Scientist: The design is an antibody Fv against a BON domain-containing protein from Mycoplana dimorpha.

The target sequence is: MNADMSPDRGVDHLGLVESVRCALAMSPDIELAGIEVEAQGNDIVLRGTCRSALGAATARRIAEEIAGPEHVHTVIIIARDDDR

The starting design is: VH: QVQLQQSDAELVKPGASVKISCKASGYTYTRDYMHWAKQKPEQGLEWIGYIDLESGDTKYNEKFKGKATLTADKSSSTAYMQLNSLTSEDSAVYFCKRTYFNHWGQGTTLTVSS VL: DIQMTQSPASLSVSVGETVTITCRASENINRLLAWYQQKQGKSPQLLVYAASWLLDGVPSRFSGSGSGTQYSLKINSLQSEDFGSYYCQHVFAFPYTFGGGTRLEIK

How does it sit?

Colleague: It lies along the target helix running from Leu14 to Met26, reaching the preceding loop and a second helix bearing Ile62, Glu65 and Ile66. These structures and all effects on binding are computed estimates, not measurements. H: and L: mark the binder's heavy and light chains, target residues have no prefix, and numbering is sequential along each chain.

Scientist: The first trial pairs H:Y50F with L:L55F. H:Tyr50 rests against Leu14, and L:Leu55 against Met26. Would you keep the variant or drop it?

Colleague: Keep it; predicted binding improves, so it becomes the template for further swaps. H:Phe50 still meets Leu14, while L:Phe55 reaches Cys22 as well as Met26. The ring may cover those sulfur-bearing side chains better, but neither swap can take sole credit.

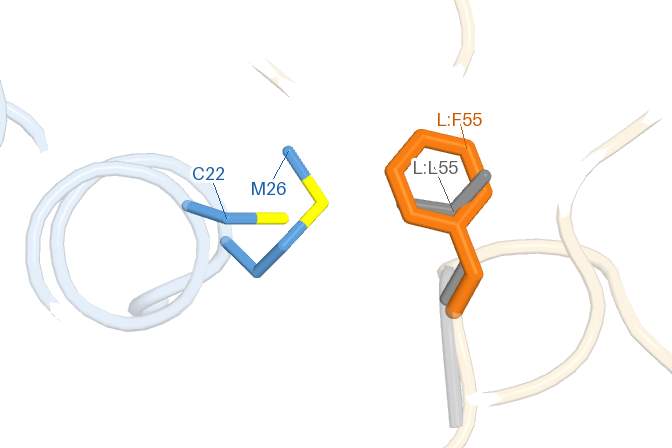
L:L55F beside Cys22 and Met26, with the old side chain gray, the new one orange and target residues blue. Dashes in these pictures mark polar contacts in a single prediction; the text goes by what most predictions agree on, which may be fewer bonds.

Scientist: L:Glu27 starts with a salt bridge to Arg9 but has no stable contact in the template. Describe the change in predicted affinity from L:E27M.

Colleague: It holds about steady, and the template stays. Methionine finds no lasting partner either, so this position probably contributes little.

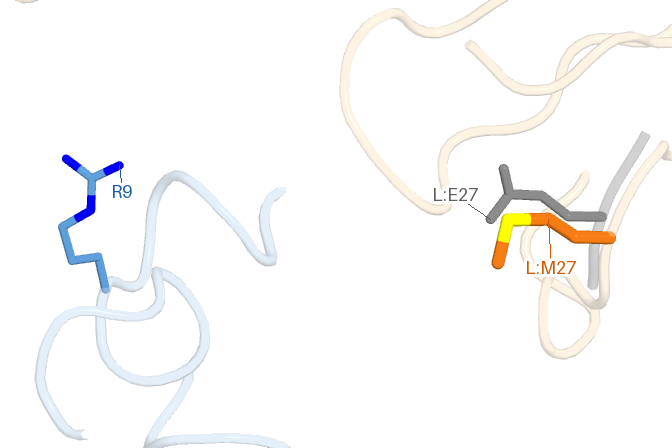
L:E27M shown with Arg9.

Scientist: L:Leu32, in CDR-L1, leans on Leu16. Is L:L32P favourable for binding?

Colleague: No, it is predicted to be strongly unfavourable. Proline still touches Leu16, so the contacts don't explain the loss. Its rigid ring and missing backbone NH may strain the loop.

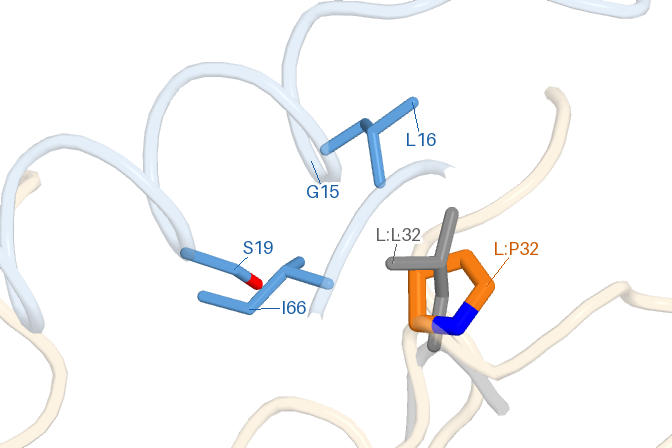
L:L32P among Gly15, Leu16, Ser19 and Ile66.

Scientist: H:F50Q and L:F55M replace the rings against Leu14 and against Cys22 and Met26, respectively. Keep or drop?

Colleague: Drop it; modelled binding suffers. Methionine retains both partners, but glutamine only grazes Leu14. A polar amide plausibly suits that leucine poorly, though either swap could contribute.

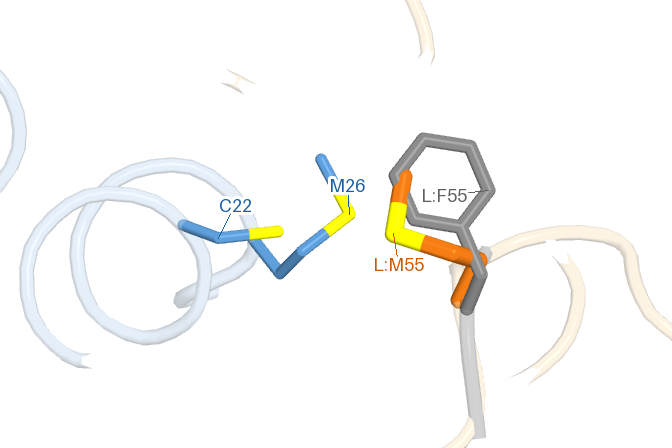
L:F55M beside Cys22 and Met26.

Scientist: H:Tyr29 has no stable target contact, and L:Leu32 meets Leu16. What happens to predicted affinity with H:Y29F plus L:L32K?

Colleague: It falls sharply, and no reliable bound arrangement emerges, so the new contacts are unknown. A charge beside hydrophobic Leu16 could be costly, but the heavy-chain swap can't be excluded.

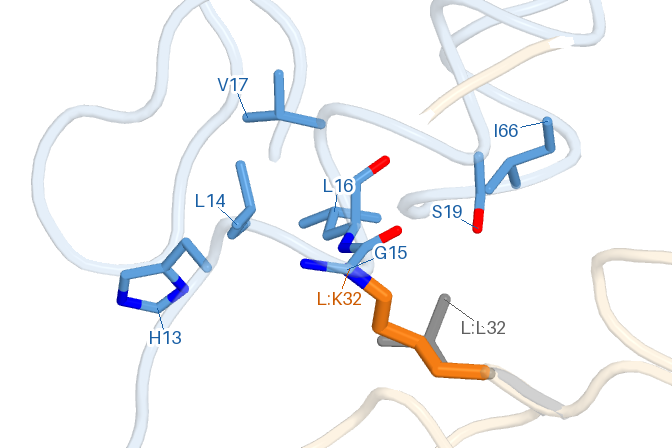
L:L32K, overlaid on the template's pose, near Gly15, Leu16, Ser19 and Ile66.

Scientist: L:Phe94, in CDR-L3, lies against Asp12. Could you say whether L:F94R is favourable?

Colleague: Yes, it is predicted to be favourable, and this becomes the template. Arginine forms a salt bridge with Asp12, lies against Asp8 and hydrogen-bonds to the backbones of Pro7 and Asp8, while its own backbone bonds to that of Gly10. H:Lys59, H:Tyr60 and H:Lys65 also gain contacts with Asp8, although L:Tyr96 loses its bond to Gly15. A long, positive hydrogen-bond donor seems well matched to this acidic loop.

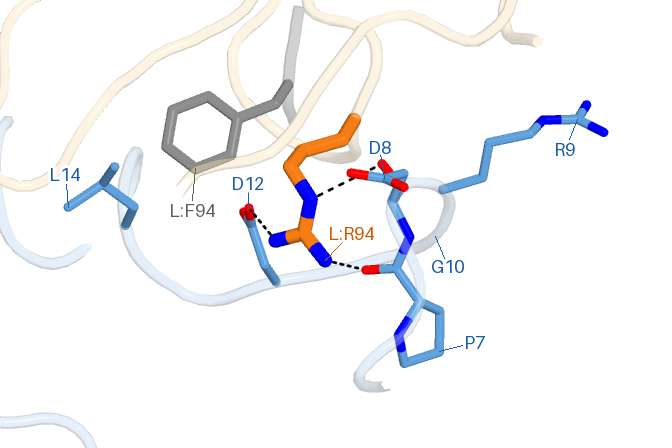
L:F94R with Pro7, Asp8, Gly10 and Asp12.

Scientist: H:Arg31, in CDR-H1, bonds through its backbone to Arg21, bringing two positive charges close. Would you keep H:R31N?

Colleague: Drop it; predicted binding suffers. Asparagine preserves the bond and removes the apparent repulsion, so the contacts leave this result unexplained.

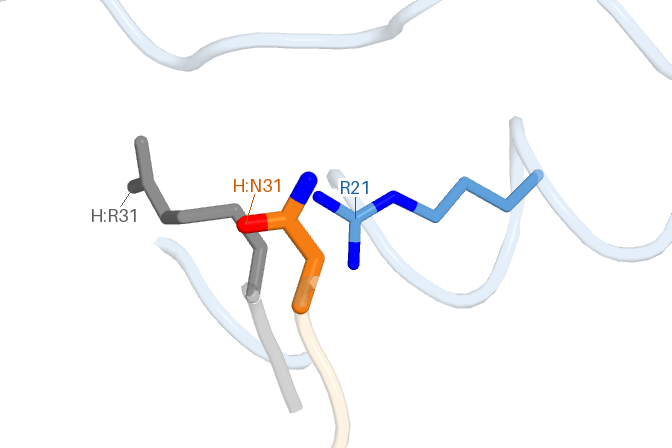
H:R31N beside Arg21.

Scientist: L:Phe92 sits against Val11 and shares a backbone hydrogen bond with Asp12. How does L:F92S change predicted affinity?

Colleague: It falls steeply. Serine loses both interactions and merely brushes Asp12. L:Arg94 gains contact with Gly10, but H:Lys59 and H:Tyr60 let go of Asp8, and L:Asp1 loses its salt bridge to Arg9. The ring probably helps position the target's loop by holding Val11.

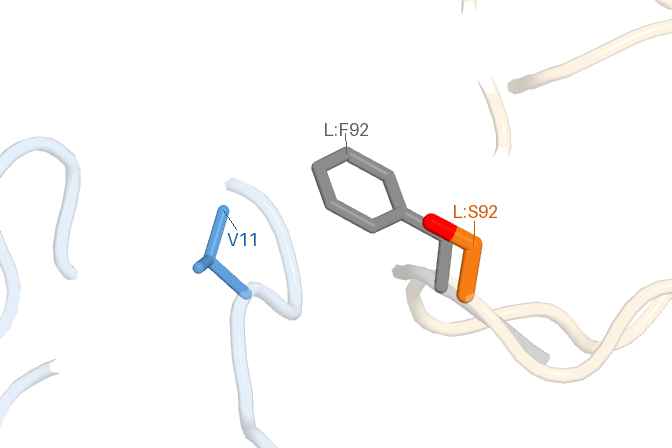
L:F92S beside Val11.

Scientist: Is L:L32V, which shortens the leucine facing Leu16, a favourable change?

Colleague: No, the prediction is unfavourable, even though valine touches both Gly15 and Leu16. Leucine's length and shape may matter more than simply being hydrophobic.

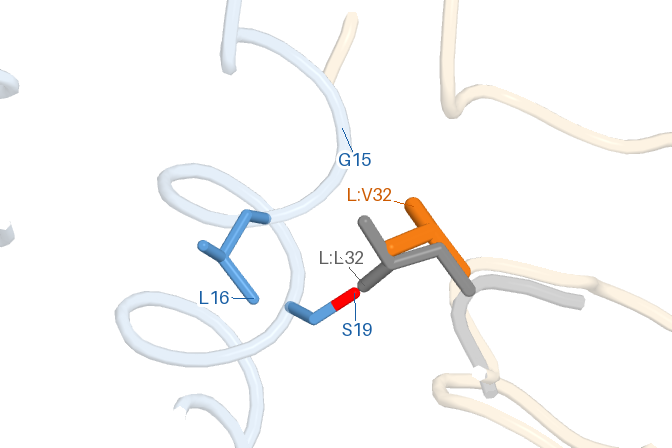
L:L32V with Gly15, Leu16 and Ser19.

Scientist: H:Tyr100, in CDR-H3, covers Arg21 and Cys22. L:Trp53, in CDR-L2, spans Ala23, Ile62, Glu65 and Ile66. Keep or drop H:Y100S with L:W53F?

Colleague: Drop it; computed binding suffers badly. Serine only skims Glu18, phenylalanine retains just Glu65 and Ile66, and H:Tyr60 and H:Lys65 lose Asp8. Both smaller side chains cover less of the helices, which likely explains the loss, though their shares can't be separated.

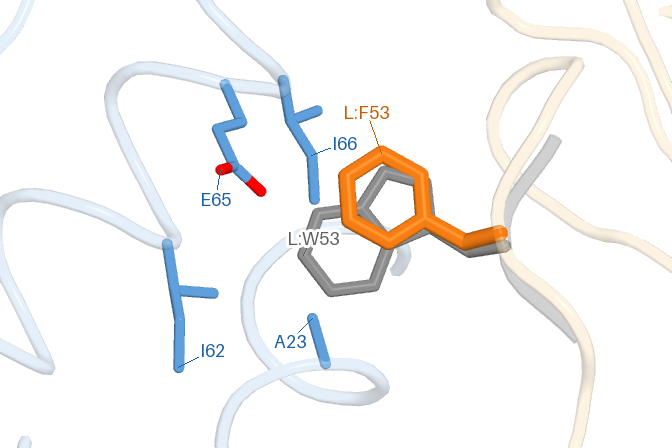
L:W53F with Ala23, Ile62, Glu65 and Ile66.

Scientist: In CDR-H2, H:Asp57 sits near the similarly charged Asp4, and H:Thr58 grazes Asp8. Describe predicted affinity after H:D57L with H:T58S.

Colleague: It falls. Neither new residue holds a target contact, and the links from H:Arg31 to Arg21, L:Asp1 to Arg9 and L:Tyr49 to Ala23 disappear. Those scattered losses may outweigh any relief of repulsion.

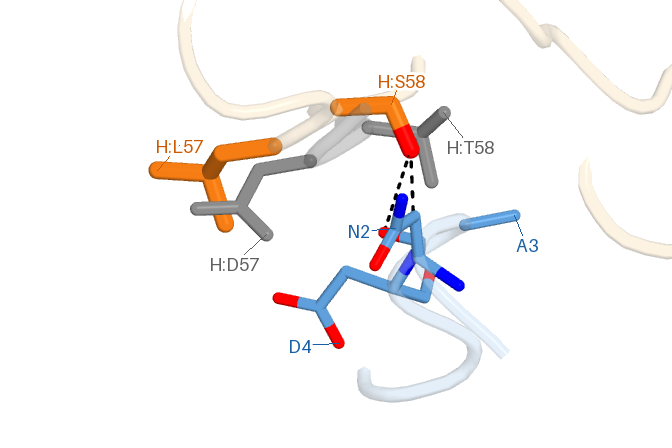
H:D57L and H:T58S with Asn2, Ala3 and Asp4.

Scientist: L:Ala50, in CDR-L2, nestles against Ile66. Is L:A50Y favourable?

Colleague: No, it is expected to be highly unfavourable. Tyrosine keeps Ile66 and bonds to the Glu65 backbone, and L:Tyr96 gains Leu14, but H:Lys59, H:Tyr60 and H:Lys65 lose contacts with Asp8. Extra bulk here may disturb the fit across the interface.

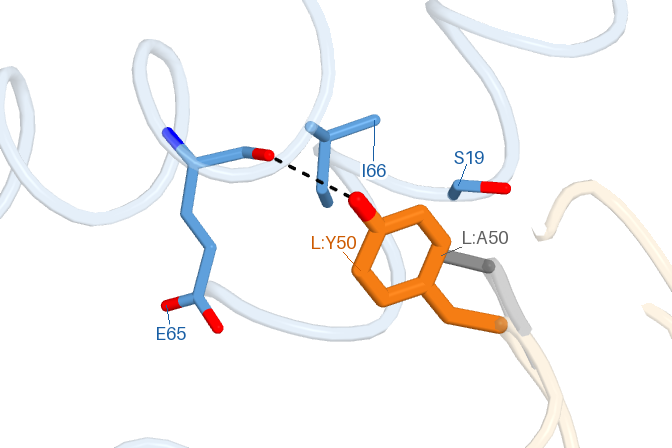
L:A50Y with Ser19, Glu65 and Ile66.

Scientist: Framework residue L:Tyr49 lies along Ser19, Cys22 and Ala23 and bonds to the Ala23 backbone, while L:Phe55 covers Cys22 and Met26. Would you keep L:Y49L with L:F55Y?

Colleague: Drop it; predicted binding weakens greatly. L:Tyr55 keeps both partners, but L:Leu49 loses Ala23. Contacts with Asp8 and Arg9 also go, although H:His35 gains a bond to Glu18 and L:Trp53 reaches Met26. Leucine's shorter reach and missing hydroxyl are plausible causes, but the pairing leaves that open.

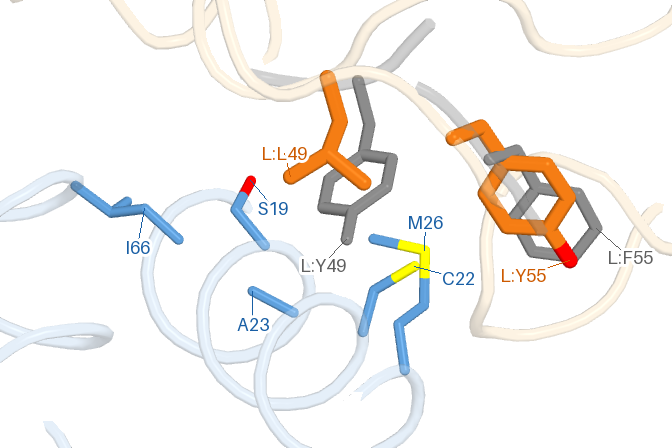
L:Y49L and L:F55Y with Ser19, Cys22, Ala23 and Met26.

Scientist: H:Phe101, in CDR-H3, touches Glu18 at the start but nothing consistently on the target in the template. What does H:F101T do to predicted affinity?

Colleague: It falls a long way. Threonine makes no stable contact either, yet H:Tyr100 loses Cys22, and H:Lys59 and H:Tyr60 lose Asp8. The ring may support the binder's own shape.

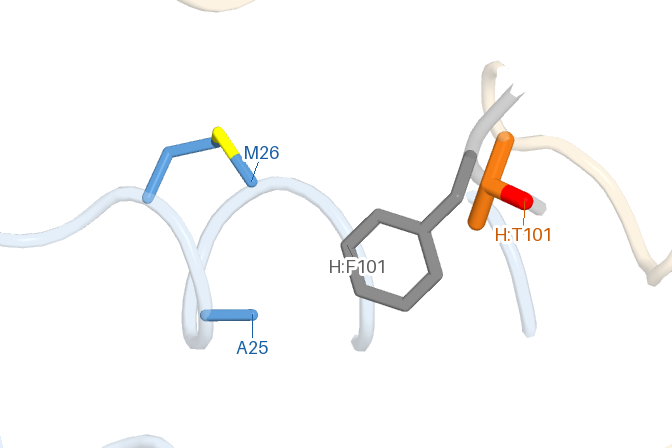
H:F101T shown with Ala25 and Met26.

Scientist: H:Phe50 meets Leu14, and L:Tyr96 touches and hydrogen-bonds to Asp12. Is H:F50M with L:Y96E favourable?

Colleague: No, it is predicted to be very unfavourable. Methionine still meets Leu14, but glutamate gives up Asp12 and lands near Glu18. The binder shifts and heavy-chain contacts with Asp8 are lost. Charge repulsion is a likely contributor, though neither swap is isolated.

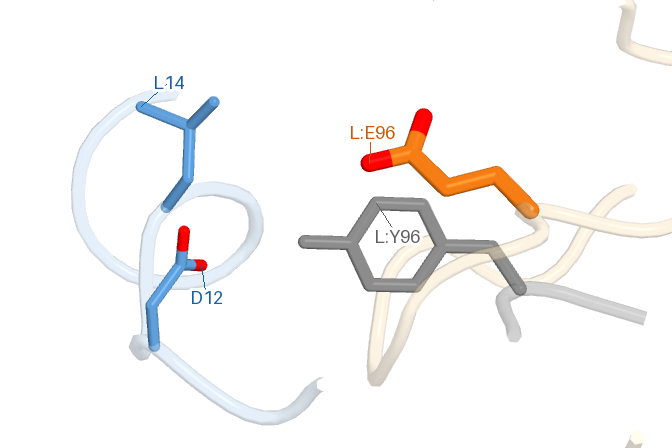
L:Y96E with Asp12 and Leu14.

Scientist: H:Lys59, in CDR-H2, forms a salt bridge with Asp4, hydrogen-bonds to Ser6 and rests on Asp8. Keep or drop H:K59T?

Colleague: Drop it; modelled binding suffers severely. Threonine holds none of those contacts, and H:Tyr60 and H:Lys65 lose Asp8 too. Lysine's reach and charge appear to secure this stretch of loop.

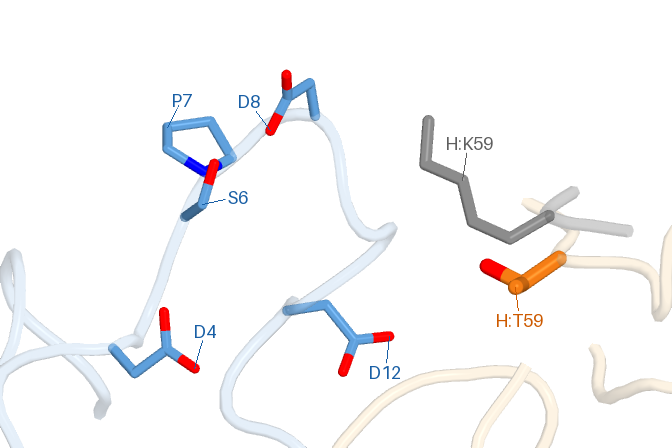
H:K59T with Asp4, Ser6 and Asp8.

Scientist: Which design comes out best overall?

Colleague: The one carrying H:Y50F, L:L55F and L:F94R. It is predicted to bind far better than the start, with a confidently modelled interface.

Its sequence is: VH: QVQLQQSDAELVKPGASVKISCKASGYTYTRDYMHWAKQKPEQGLEWIGFIDLESGDTKYNEKFKGKATLTADKSSSTAYMQLNSLTSEDSAVYFCKRTYFNHWGQGTTLTVSS VL: DIQMTQSPASLSVSVGETVTITCRASENINRLLAWYQQKQGKSPQLLVYAASWLFDGVPSRFSGSGSGTQYSLKINSLQSEDFGSYYCQHVFARPYTFGGGTRLEIK

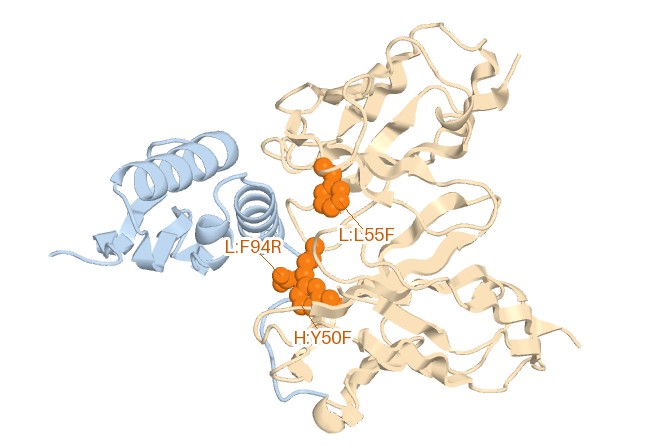
The final complex, with the target pale blue, the binder pale orange and the side chains changed from the start as orange spheres.

Scientist: What does this target want from a binder?

Colleague: At the acidic loop, the predictions favour long, positive side chains, L:Arg94 and H:Lys59, with the ring of L:Phe92 against Val11. At the helices, they favour leucine at L:32 against Leu16 and a small residue at L:50 against Ile66. Paired swaps suggest, less firmly, keeping the aromatic set of H:Phe50, H:Tyr100, L:Tyr49, L:Trp53, L:Phe55 and L:Tyr96.

They argue against shrinking those rings, adding bulk at L:50 or placing an acid near Glu18. They also favour leaving H:Phe101 and H:Arg31 alone, even though one looks idle and the other sits beside a like charge.